Substitutions in an antibody Fv modelled against a DUF309 protein

The target was a DUF309 domain-containing protein from Acidobacteriota, possibly a single domain of it: MNDSEFVRAVERCEFPKESFHHRDHIRLAWIYLRQCDRGEAERRMADTIRRFAAHHGVTDKYHETITLAWMRLVAHALAQAPDAALQDLVGRVPSLLDKNAIAEYYSDAVLQSDAAKSAWAEPDKRPLP

The starting Fv, with its heavy chain (HC) and light chain (LC) each numbered sequentially, was: VH: EVQLVESGGGLVQPGGSLRLSCAASEFTISEYRMSWVRQAPGKGLEWVSVINGIGKTYYADSVKGRFTISRDNSKNTLYLQMNSLRAEDTGVYYCARGVVSGLNYWGQGTLVTVSS VL: DIQMTQSPSSLSASVGDRVTITCQASQDVSFLLNWYQQKPGKAPKLLIFDATNLLTGVPSRFSASGSGTDFTFTISSLQPEDIATYYCHQGYNSPSTFGQGTRLEIK

Computed backbone of the complex, before any changes:
Amino acid sequence: MNDSEFVRAVERCEFPKESFHHRDHIRLAWIYLRQCDRGEAERRMADTIRRFAAHHGVTDKYHETITLAWMRLVAHALAQAPDAALQDLVGRVPSLLDKNAIAEYYSDAVLQSDAAKSAWAEPDKRPLP
Amino acid sequence: EVQLVESGGGLVQPGGSLRLSCAASEFTISEYRMSWVRQAPGKGLEWVSVINGIGKTYYADSVKGRFTISRDNSKNTLYLQMNSLRAEDTGVYYCARGVVSGLNYWGQGTLVTVSS
Amino acid sequence: DIQMTQSPSSLSASVGDRVTITCQASQDVSFLLNWYQQKPGKAPKLLIFDATNLLTGVPSRFSASGSGTDFTFTISSLQPEDIATYYCHQGYNSPSTFGQGTRLEIK
Repeated sequence: MNDSEFVRAVERCEFPKESFHHRDHIRLAWIYLRQCDRGEAERRMADTIRRFAAHHGVTDKYHETITLAWMRLVAHALAQAPDAALQDLVGRVPSLLDKNAIAEYYSDAVLQSDAAKSAWAEPDKRPLP
Repeated sequence: EVQLVESGGGLVQPGGSLRLSCAASEFTISEYRMSWVRQAPGKGLEWVSVINGIGKTYYADSVKGRFTISRDNSKNTLYLQMNSLRAEDTGVYYCARGVVSGLNYWGQGTLVTVSS
Repeated sequence: DIQMTQSPSSLSASVGDRVTITCQASQDVSFLLNWYQQKPGKAPKLLIFDATNLLTGVPSRFSASGSGTDFTFTISSLQPEDIATYYCHQGYNSPSTFGQGTRLEIK
């Protein structure tokens, strides 16, 4: 599935929920960060993931801080290698594919809080780059 | 290597029209946010227009209704159609590719002079 | 539109000096603030993105900080090749706006 087909499928909630993994979230971030101004890319990501979760009956699994924190991690890697294809980017920064890497920046207490799920929360362990 | 090459600048009278082109190489312009930024002689940078990767367009208030940004994906080329030109539109026009929040690649610029 | 105000508009400094430029946004832009260098007759070059992050290849004497509405750009030890005009730029929303620029000259 090429990037245009992938984005359309996710945004129209036609992409299979059981096939949407962390790597697909990273792919979506990589696409959005090339297509839109940073603020618009973040808003678009949050809206897309929220709608996808709602469409599949898992609205309670949406997490704004995790969603936006991954955008920031992808943004940092991509800004340093703006021409990188996704495979090259994740090869340069393998932690992008490790969904648990966010624990370097956030404690479980913050990530499990209702405040972090509903709005941006600052990292409590070390700053995001 | 990524390159952006602007062309189509020149001398034009007030009220005239001009079409700028920006030929891109080594990347597909439809996958990226593409912008026009201008700089009047001795002045700062002024953002003019953007077309994003989904084809949505935005314009500075100073050019709204007069300028149209577009692209031709088959030619990998960005355009700026400038109508009803005014003296204050004089400047160097840069084509730029945006990634993340910044504009990482810029062309060399093309000079537009609006003078009677 | 988000207005970006740089200070000072120009400055003159000696080689080896510490140089500081400030940028103020008319509204909160979070950390989404970039810094560009433009040398005479050349296109601008992105140096720093998202408030603090140096691009690969940018000398370590360049740094920046800030968030929200107040941002600072610093050259720790001015070199002759740093003579340029410097611009801040918000990447938060379209229209994506620039500061008026700071012209840096050698004394």

All structures and changes in binding were computed, not measured.

1. Engineered into the starting design, which was the first parent, HC V100Q/LC F31K was predicted to loosen binding greatly. HC V100, in CDR-H3, had nestled against target A75, L78 and A79 and made backbone hydrogen bonds to target L33 and R38. Glutamine kept only the A75 contact. In CDR-L1, lysine made no lasting contact where phenylalanine had lain against target R38 and R72. A polar group on a greasy patch and a positive charge near arginines were both plausible liabilities, and the parent was kept.

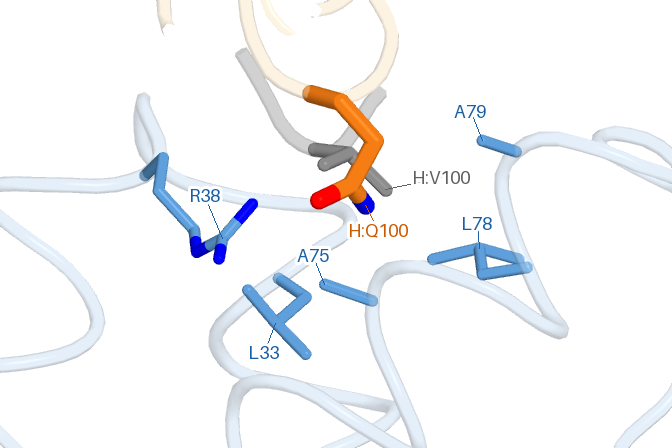
HC V100Q with target L33, R38, A75, L78 and A79; in the close-ups, the old side chain is gray, the new one orange and the target's residues blue. The close-ups each come from a single predicted structure, whose polar contacts are dashed; the description keeps to bonds found in a majority of the models.

2. Modelled in complex with the target, HC I54R/LC L54R seemed no different as a binder. In CDR-H2, isoleucine had only grazed target Q35 and R44. Arginine made fuller contact with R44 but brought like charges together, effects that may have cancelled. LC position 54, in CDR-L2, bonded to target Q80 through its backbone with either side chain. The parent stayed.

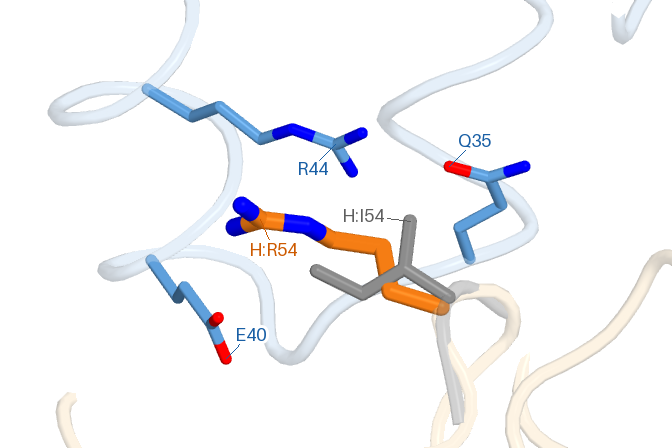
HC I54R with target Q35, E40 and R44.

3. According to the prediction, LC D50Y/T56N bound far worse than the parent. These CDR-L2 substitutions removed an aspartate that had formed a salt bridge with target R38 and a threonine that had hydrogen-bonded to target Q80. The candidate could not be placed reliably on the target, so its contacts were unknown. Loss of the charge pair was a reasonable suspect, and the candidate was dropped.

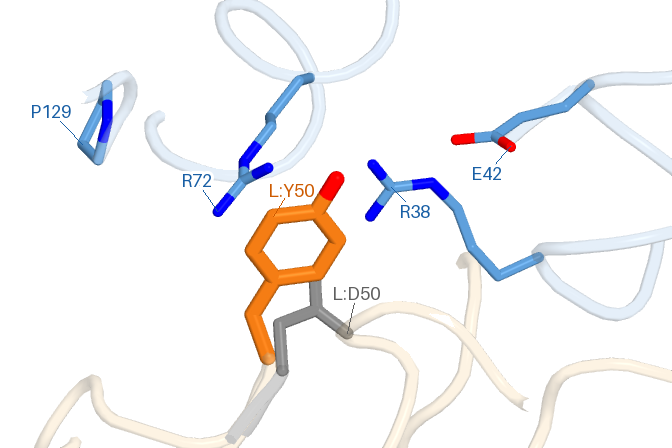
LC D50Y, laid onto the earlier design's pose, with target R38, E42, R72 and P129.

4. With LC F31Y/T56I, the predicted association with the target improved. Tyrosine preserved the ring's contacts with target R38 and R72 and added hydrogen bonds to R38 and E42, as its hydroxyl suited these charged surroundings. Isoleucine gave up threonine's side-chain hydrogen bond to target Q80, but rested against that residue and kept the backbone bond. Either substitution could have supplied the gain, and both passed into the new parent.

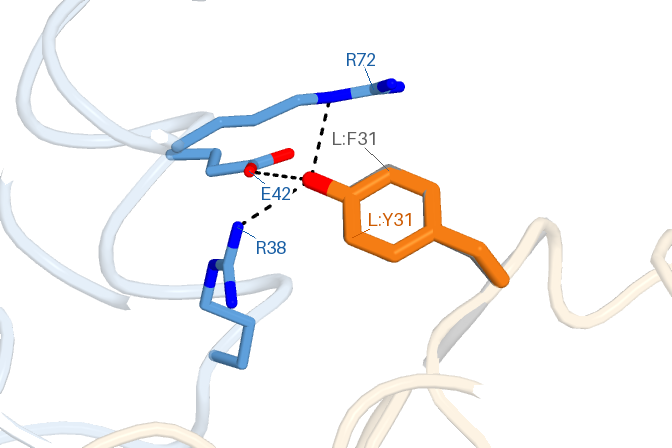
LC F31Y with target R38, E42 and R72.

5. Candidate HC N52D/V100Q behaved in the model as a severely compromised binder. HC N52, in CDR-H2, had lightly brushed target Q35 and E40, so aspartate may have been repelled by the glutamate. Glutamine again replaced the valine that fitted against target A75, L78 and A79. No dependable pose emerged to test either explanation, and the parent was retained.

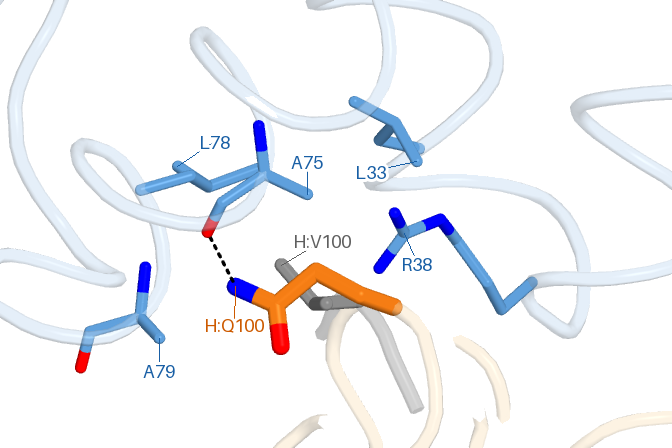
HC V100Q with target L33, R38, A75, L78 and A79.

6. Given HC Y32F/V100Q, the candidate was expected to fall far short of the parent. In CDR-H1, phenylalanine lay against target R34 just as tyrosine had. Glutamine kept the backbone bond to target L33 and touched A75 and A79, but lost L78. All three candidates with HC V100Q had fared very poorly alongside different partners, suggesting that this site preferred a compact, nonpolar side chain. The parent stood.

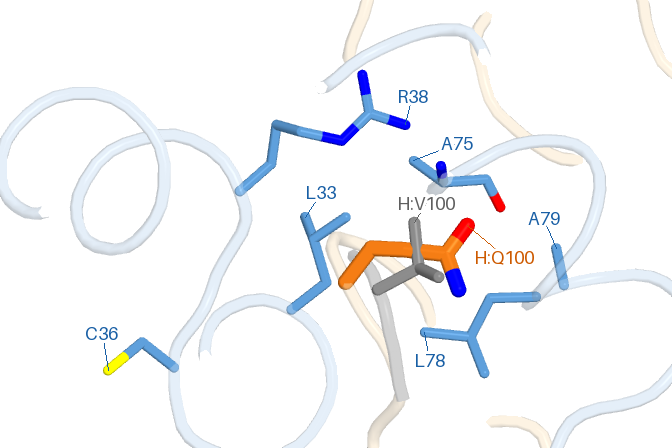
HC V100Q with target L33, C36, R38, A75, L78 and A79.

7. Introduced into the parent, LC Y31S/N93W was predicted to loosen binding. Serine offered a hydroxyl but apparently lacked tyrosine's reach: the hydrogen bonds to target R38 and E42 vanished, leaving a faint contact with R72. In CDR-L3, asparagine had skimmed target D37 and R43, and the much larger tryptophan only skimmed R43. Neither substitution was kept.

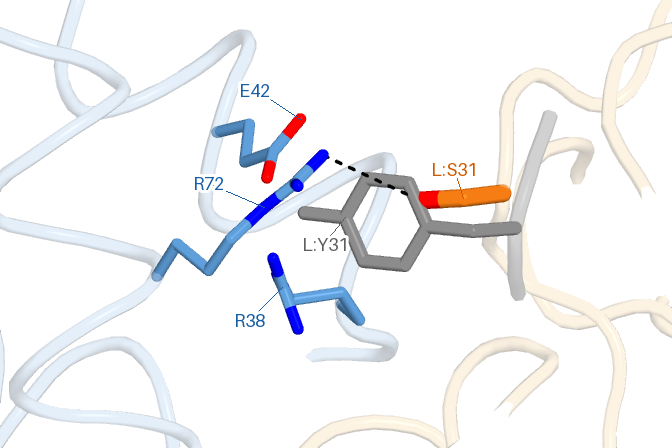
LC Y31S with target R38, E42 and R72.

8. In the modelled complex, HC I54L/N104D appeared to be a much weaker binder. Leucine made closer contact with target R44 than isoleucine had. In CDR-H3, however, aspartate drew back from target P82, against which asparagine had rested, and the neighbouring HC Y105 lost its hold on target D83. A new negative charge near that acidic loop residue may have been responsible. The parent was unchanged.

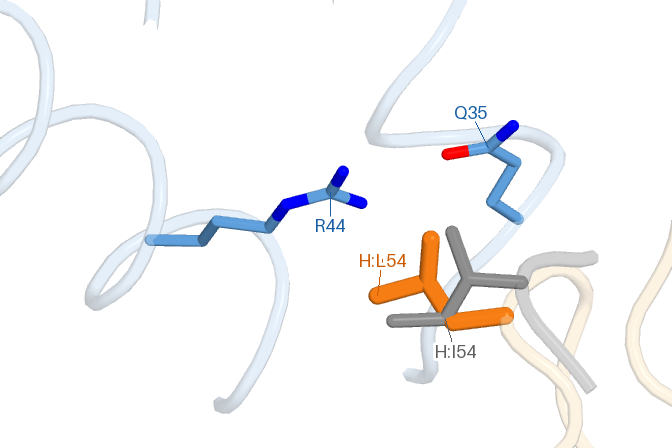
HC I54L with target Q35 and R44.

9. The prediction had HC G98N/Y105R binding far worse than the parent. Arginine exchanged tyrosine's hydrogen bond and ring contact with target D83 for a salt bridge, which looked favorable on its own. Asparagine found no stable contact where glycine had just reached target R34, and HC V100 lost target A79. A side chain at HC position 98 may have distorted CDR-H3, though the contacts did not settle the cause. The candidate was set aside.

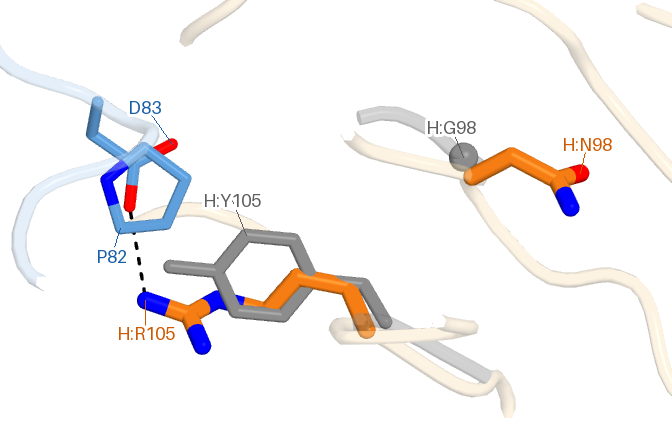
HC Y105R and G98N with target P82 and D83.

10. With LC S30Y/Y31V, the modelled association deteriorated sharply. Neither serine nor tyrosine at LC position 30 engaged the target consistently. Valine at position 31 lost the contacts with target R38 and E42 and scarcely reached R72. A tyrosine one place earlier in the loop thus did not take over the lost interactions, and the parent remained.

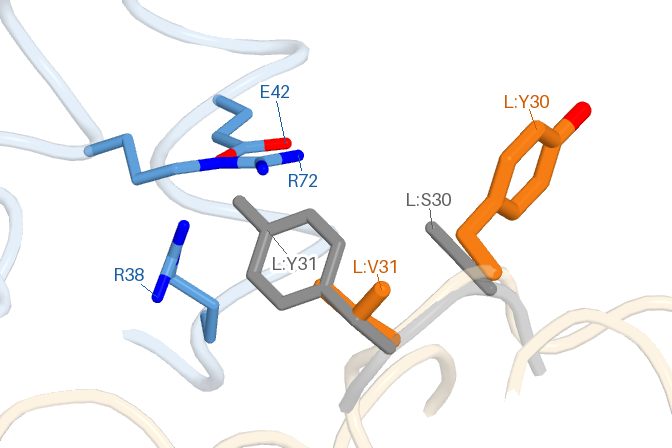
LC Y31V and S30Y with target R38, E42 and R72.

11. Candidate HC Y105A/LC L54G behaved in the prediction as an improved binder. Alanine surrendered tyrosine's hydrogen bond and ring contact with target D83, while glycine kept leucine's backbone bond to target Q80. The contacts did not explain the gain, though smaller residues may have let the loops settle more comfortably. The tyrosine's contacts were evidently dispensable here, and this candidate became the parent.

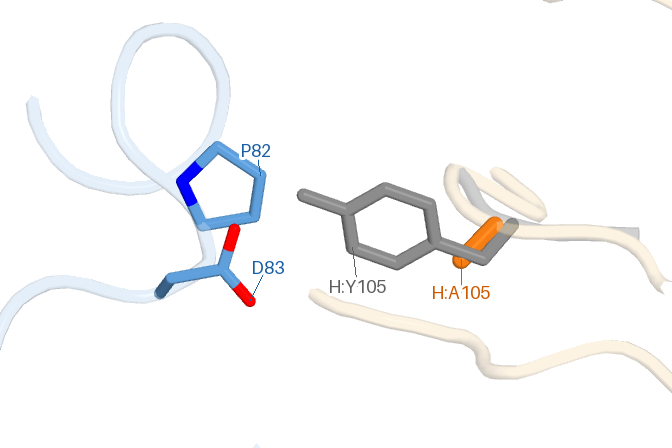
HC Y105A with target P82 and D83.

12. Carrying HC Y32F/N104D, the candidate was expected to trail the parent by a wide margin. Phenylalanine touched target P82, whereas tyrosine had leaned on target R34, and aspartate loosened asparagine's contact with P82. Backbone hydrogen bonds from HC R33 to target R34 and from HC V100 to target L33 also disappeared. This wider disturbance fitted the idea that the added charge unsettled the heavy-chain loops, without isolating it. The parent was kept.

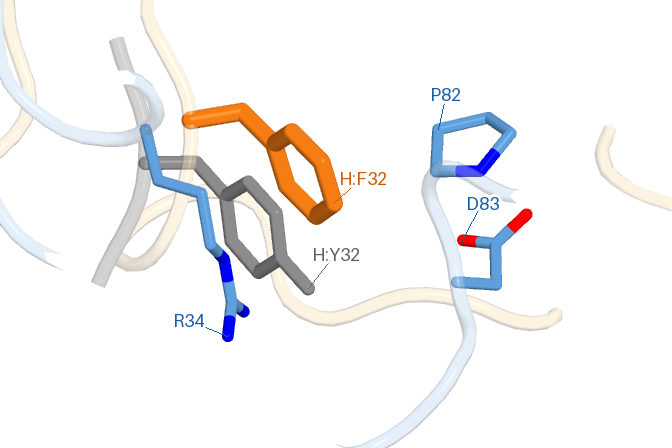
HC Y32F with target R34, P82 and D83.

13. Built into the parent, HC N104D/LC Y31I was predicted to weaken binding greatly. Isoleucine still met target R72 but lacked tyrosine's hydrogen bonds to R38 and E42. Aspartate maintained the contact with target P82 this time, so losing that contact could not explain every setback with HC N104D. Its charge was the more consistent suspect. Both substitutions were discarded.

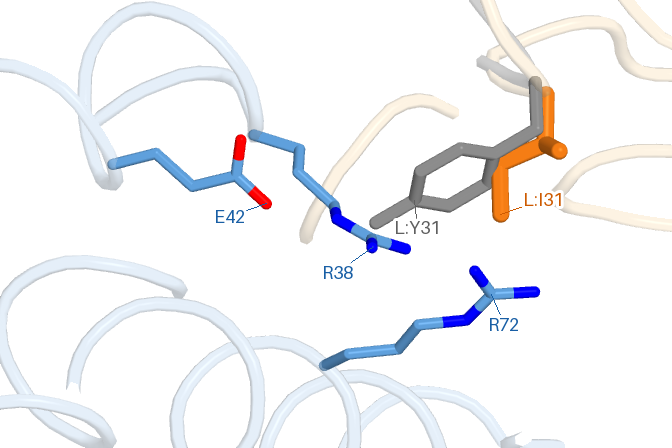
LC Y31I with target R38, E42 and R72.

14. Modelled on the target, HC I54Q/R97H seemed a far weaker binder. Glutamine settled against target R44, which isoleucine had hardly reached. In CDR-H3, the shorter and mostly neutral histidine reduced arginine's salt bridge with target D83 to a hydrogen bond, and HC V100 lost its contacts with target L33 and L78. Because HC position 54 had earlier tolerated arginine, R97H was the likelier cause. The parent stayed.

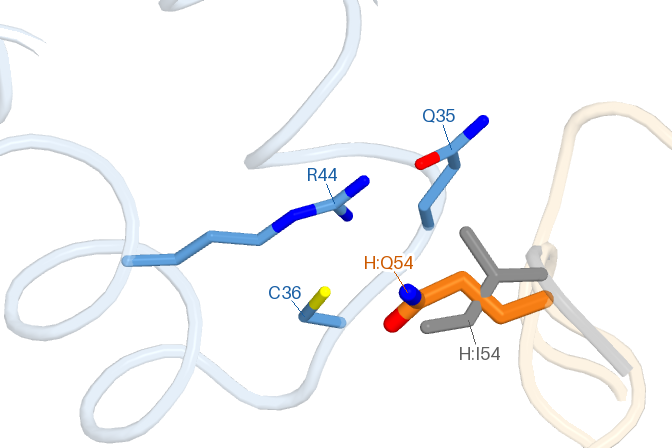
HC I54Q with target Q35, C36 and R44.

15. According to the model, HC Y32Q/LC Y31R bound worse than the parent. Glutamine made only glancing contact with target R34, which the aromatic ring had covered, and the backbone bond from HC R33 to that residue was lost. Arginine at LC position 31 reached target R72 but set one positive charge beside another and forfeited the bonds to R38 and E42. Neither substitution was carried forward.

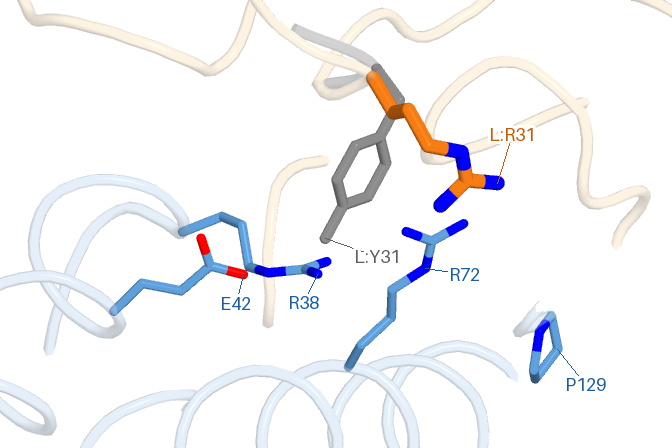
LC Y31R with target R38, E42, R72 and P129.

16. With HC Y32F/LC L32M, the computed association improved. Phenylalanine preserved the ring contact with target R34. In CDR-L1, the longer, more flexible methionine kept leucine's contact with target R38 and extended to E42, a plausible but unisolated source of the gain. The earlier losses with HC Y32F therefore probably owed more to its partner substitutions. Both changes were adopted.

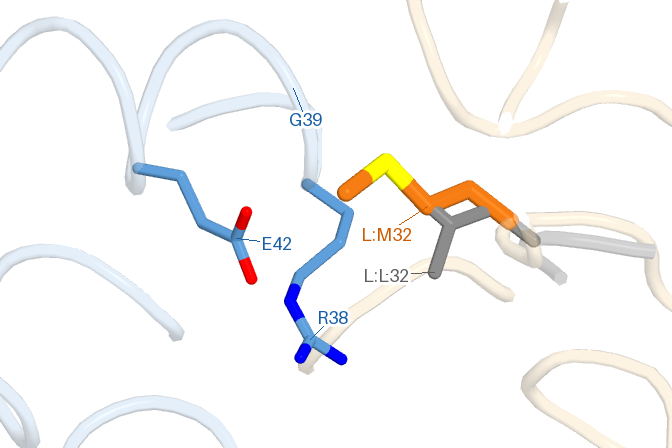
LC L32M with target R38, G39 and E42.

This last candidate was the best overall. It carried HC Y32F/Y105A and LC F31Y/L32M/L54G/T56I, had a confidently modelled interface and was predicted to bind far better than the starting design.

Its sequence was: VH: EVQLVESGGGLVQPGGSLRLSCAASEFTISEFRMSWVRQAPGKGLEWVSVINGIGKTYYADSVKGRFTISRDNSKNTLYLQMNSLRAEDTGVYYCARGVVSGLNAWGQGTLVTVSS VL: DIQMTQSPSSLSASVGDRVTITCQASQDVSYMLNWYQQKPGKAPKLLIFDATNGLIGVPSRFSASGSGTDFTFTISSLQPEDIATYYCHQGYNSPSTFGQGTRLEIK

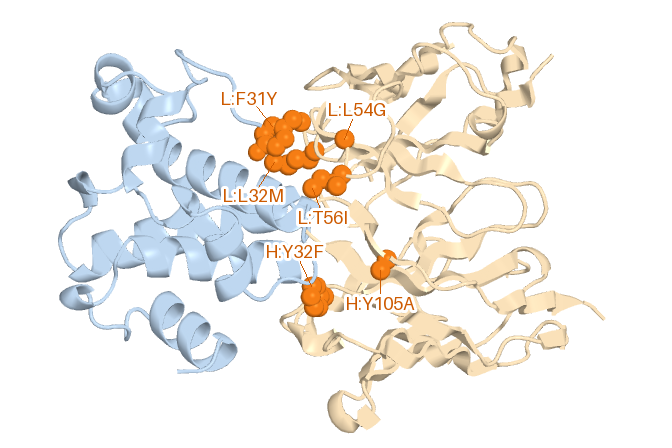
The whole final complex, with the target pale blue, the binder pale orange and the side chains that differ from the start as orange spheres.

Although substitutions came in pairs, leaving individual effects inferred, the predictions favored a consistent chemistry. The target's helical patch of A75, L78 and A79 suited a compact hydrophobic residue, HC V100, with HC V99 alongside. Target R38, E42 and R72 suited a ring with a hydroxyl at LC position 31, supported by the flexible LC M32 and the acidic LC D50. Target D37 and D83 paired with arginines at HC positions 33 and 97, while target R34 took HC E31 and an aromatic ring at HC position 32. Target Q80 was held by CDR-L2 backbone bonds and nonpolar side chains, including LC I56, and small residues served well at LC position 54 and HC position 105.

The predictions disfavored glutamine at HC position 100, aspartate at HC position 104 and small, aliphatic or positive residues at LC position 31. On thinner evidence, they also argued against replacing HC G98 or breaking the salt bridges of HC R97 and LC D50.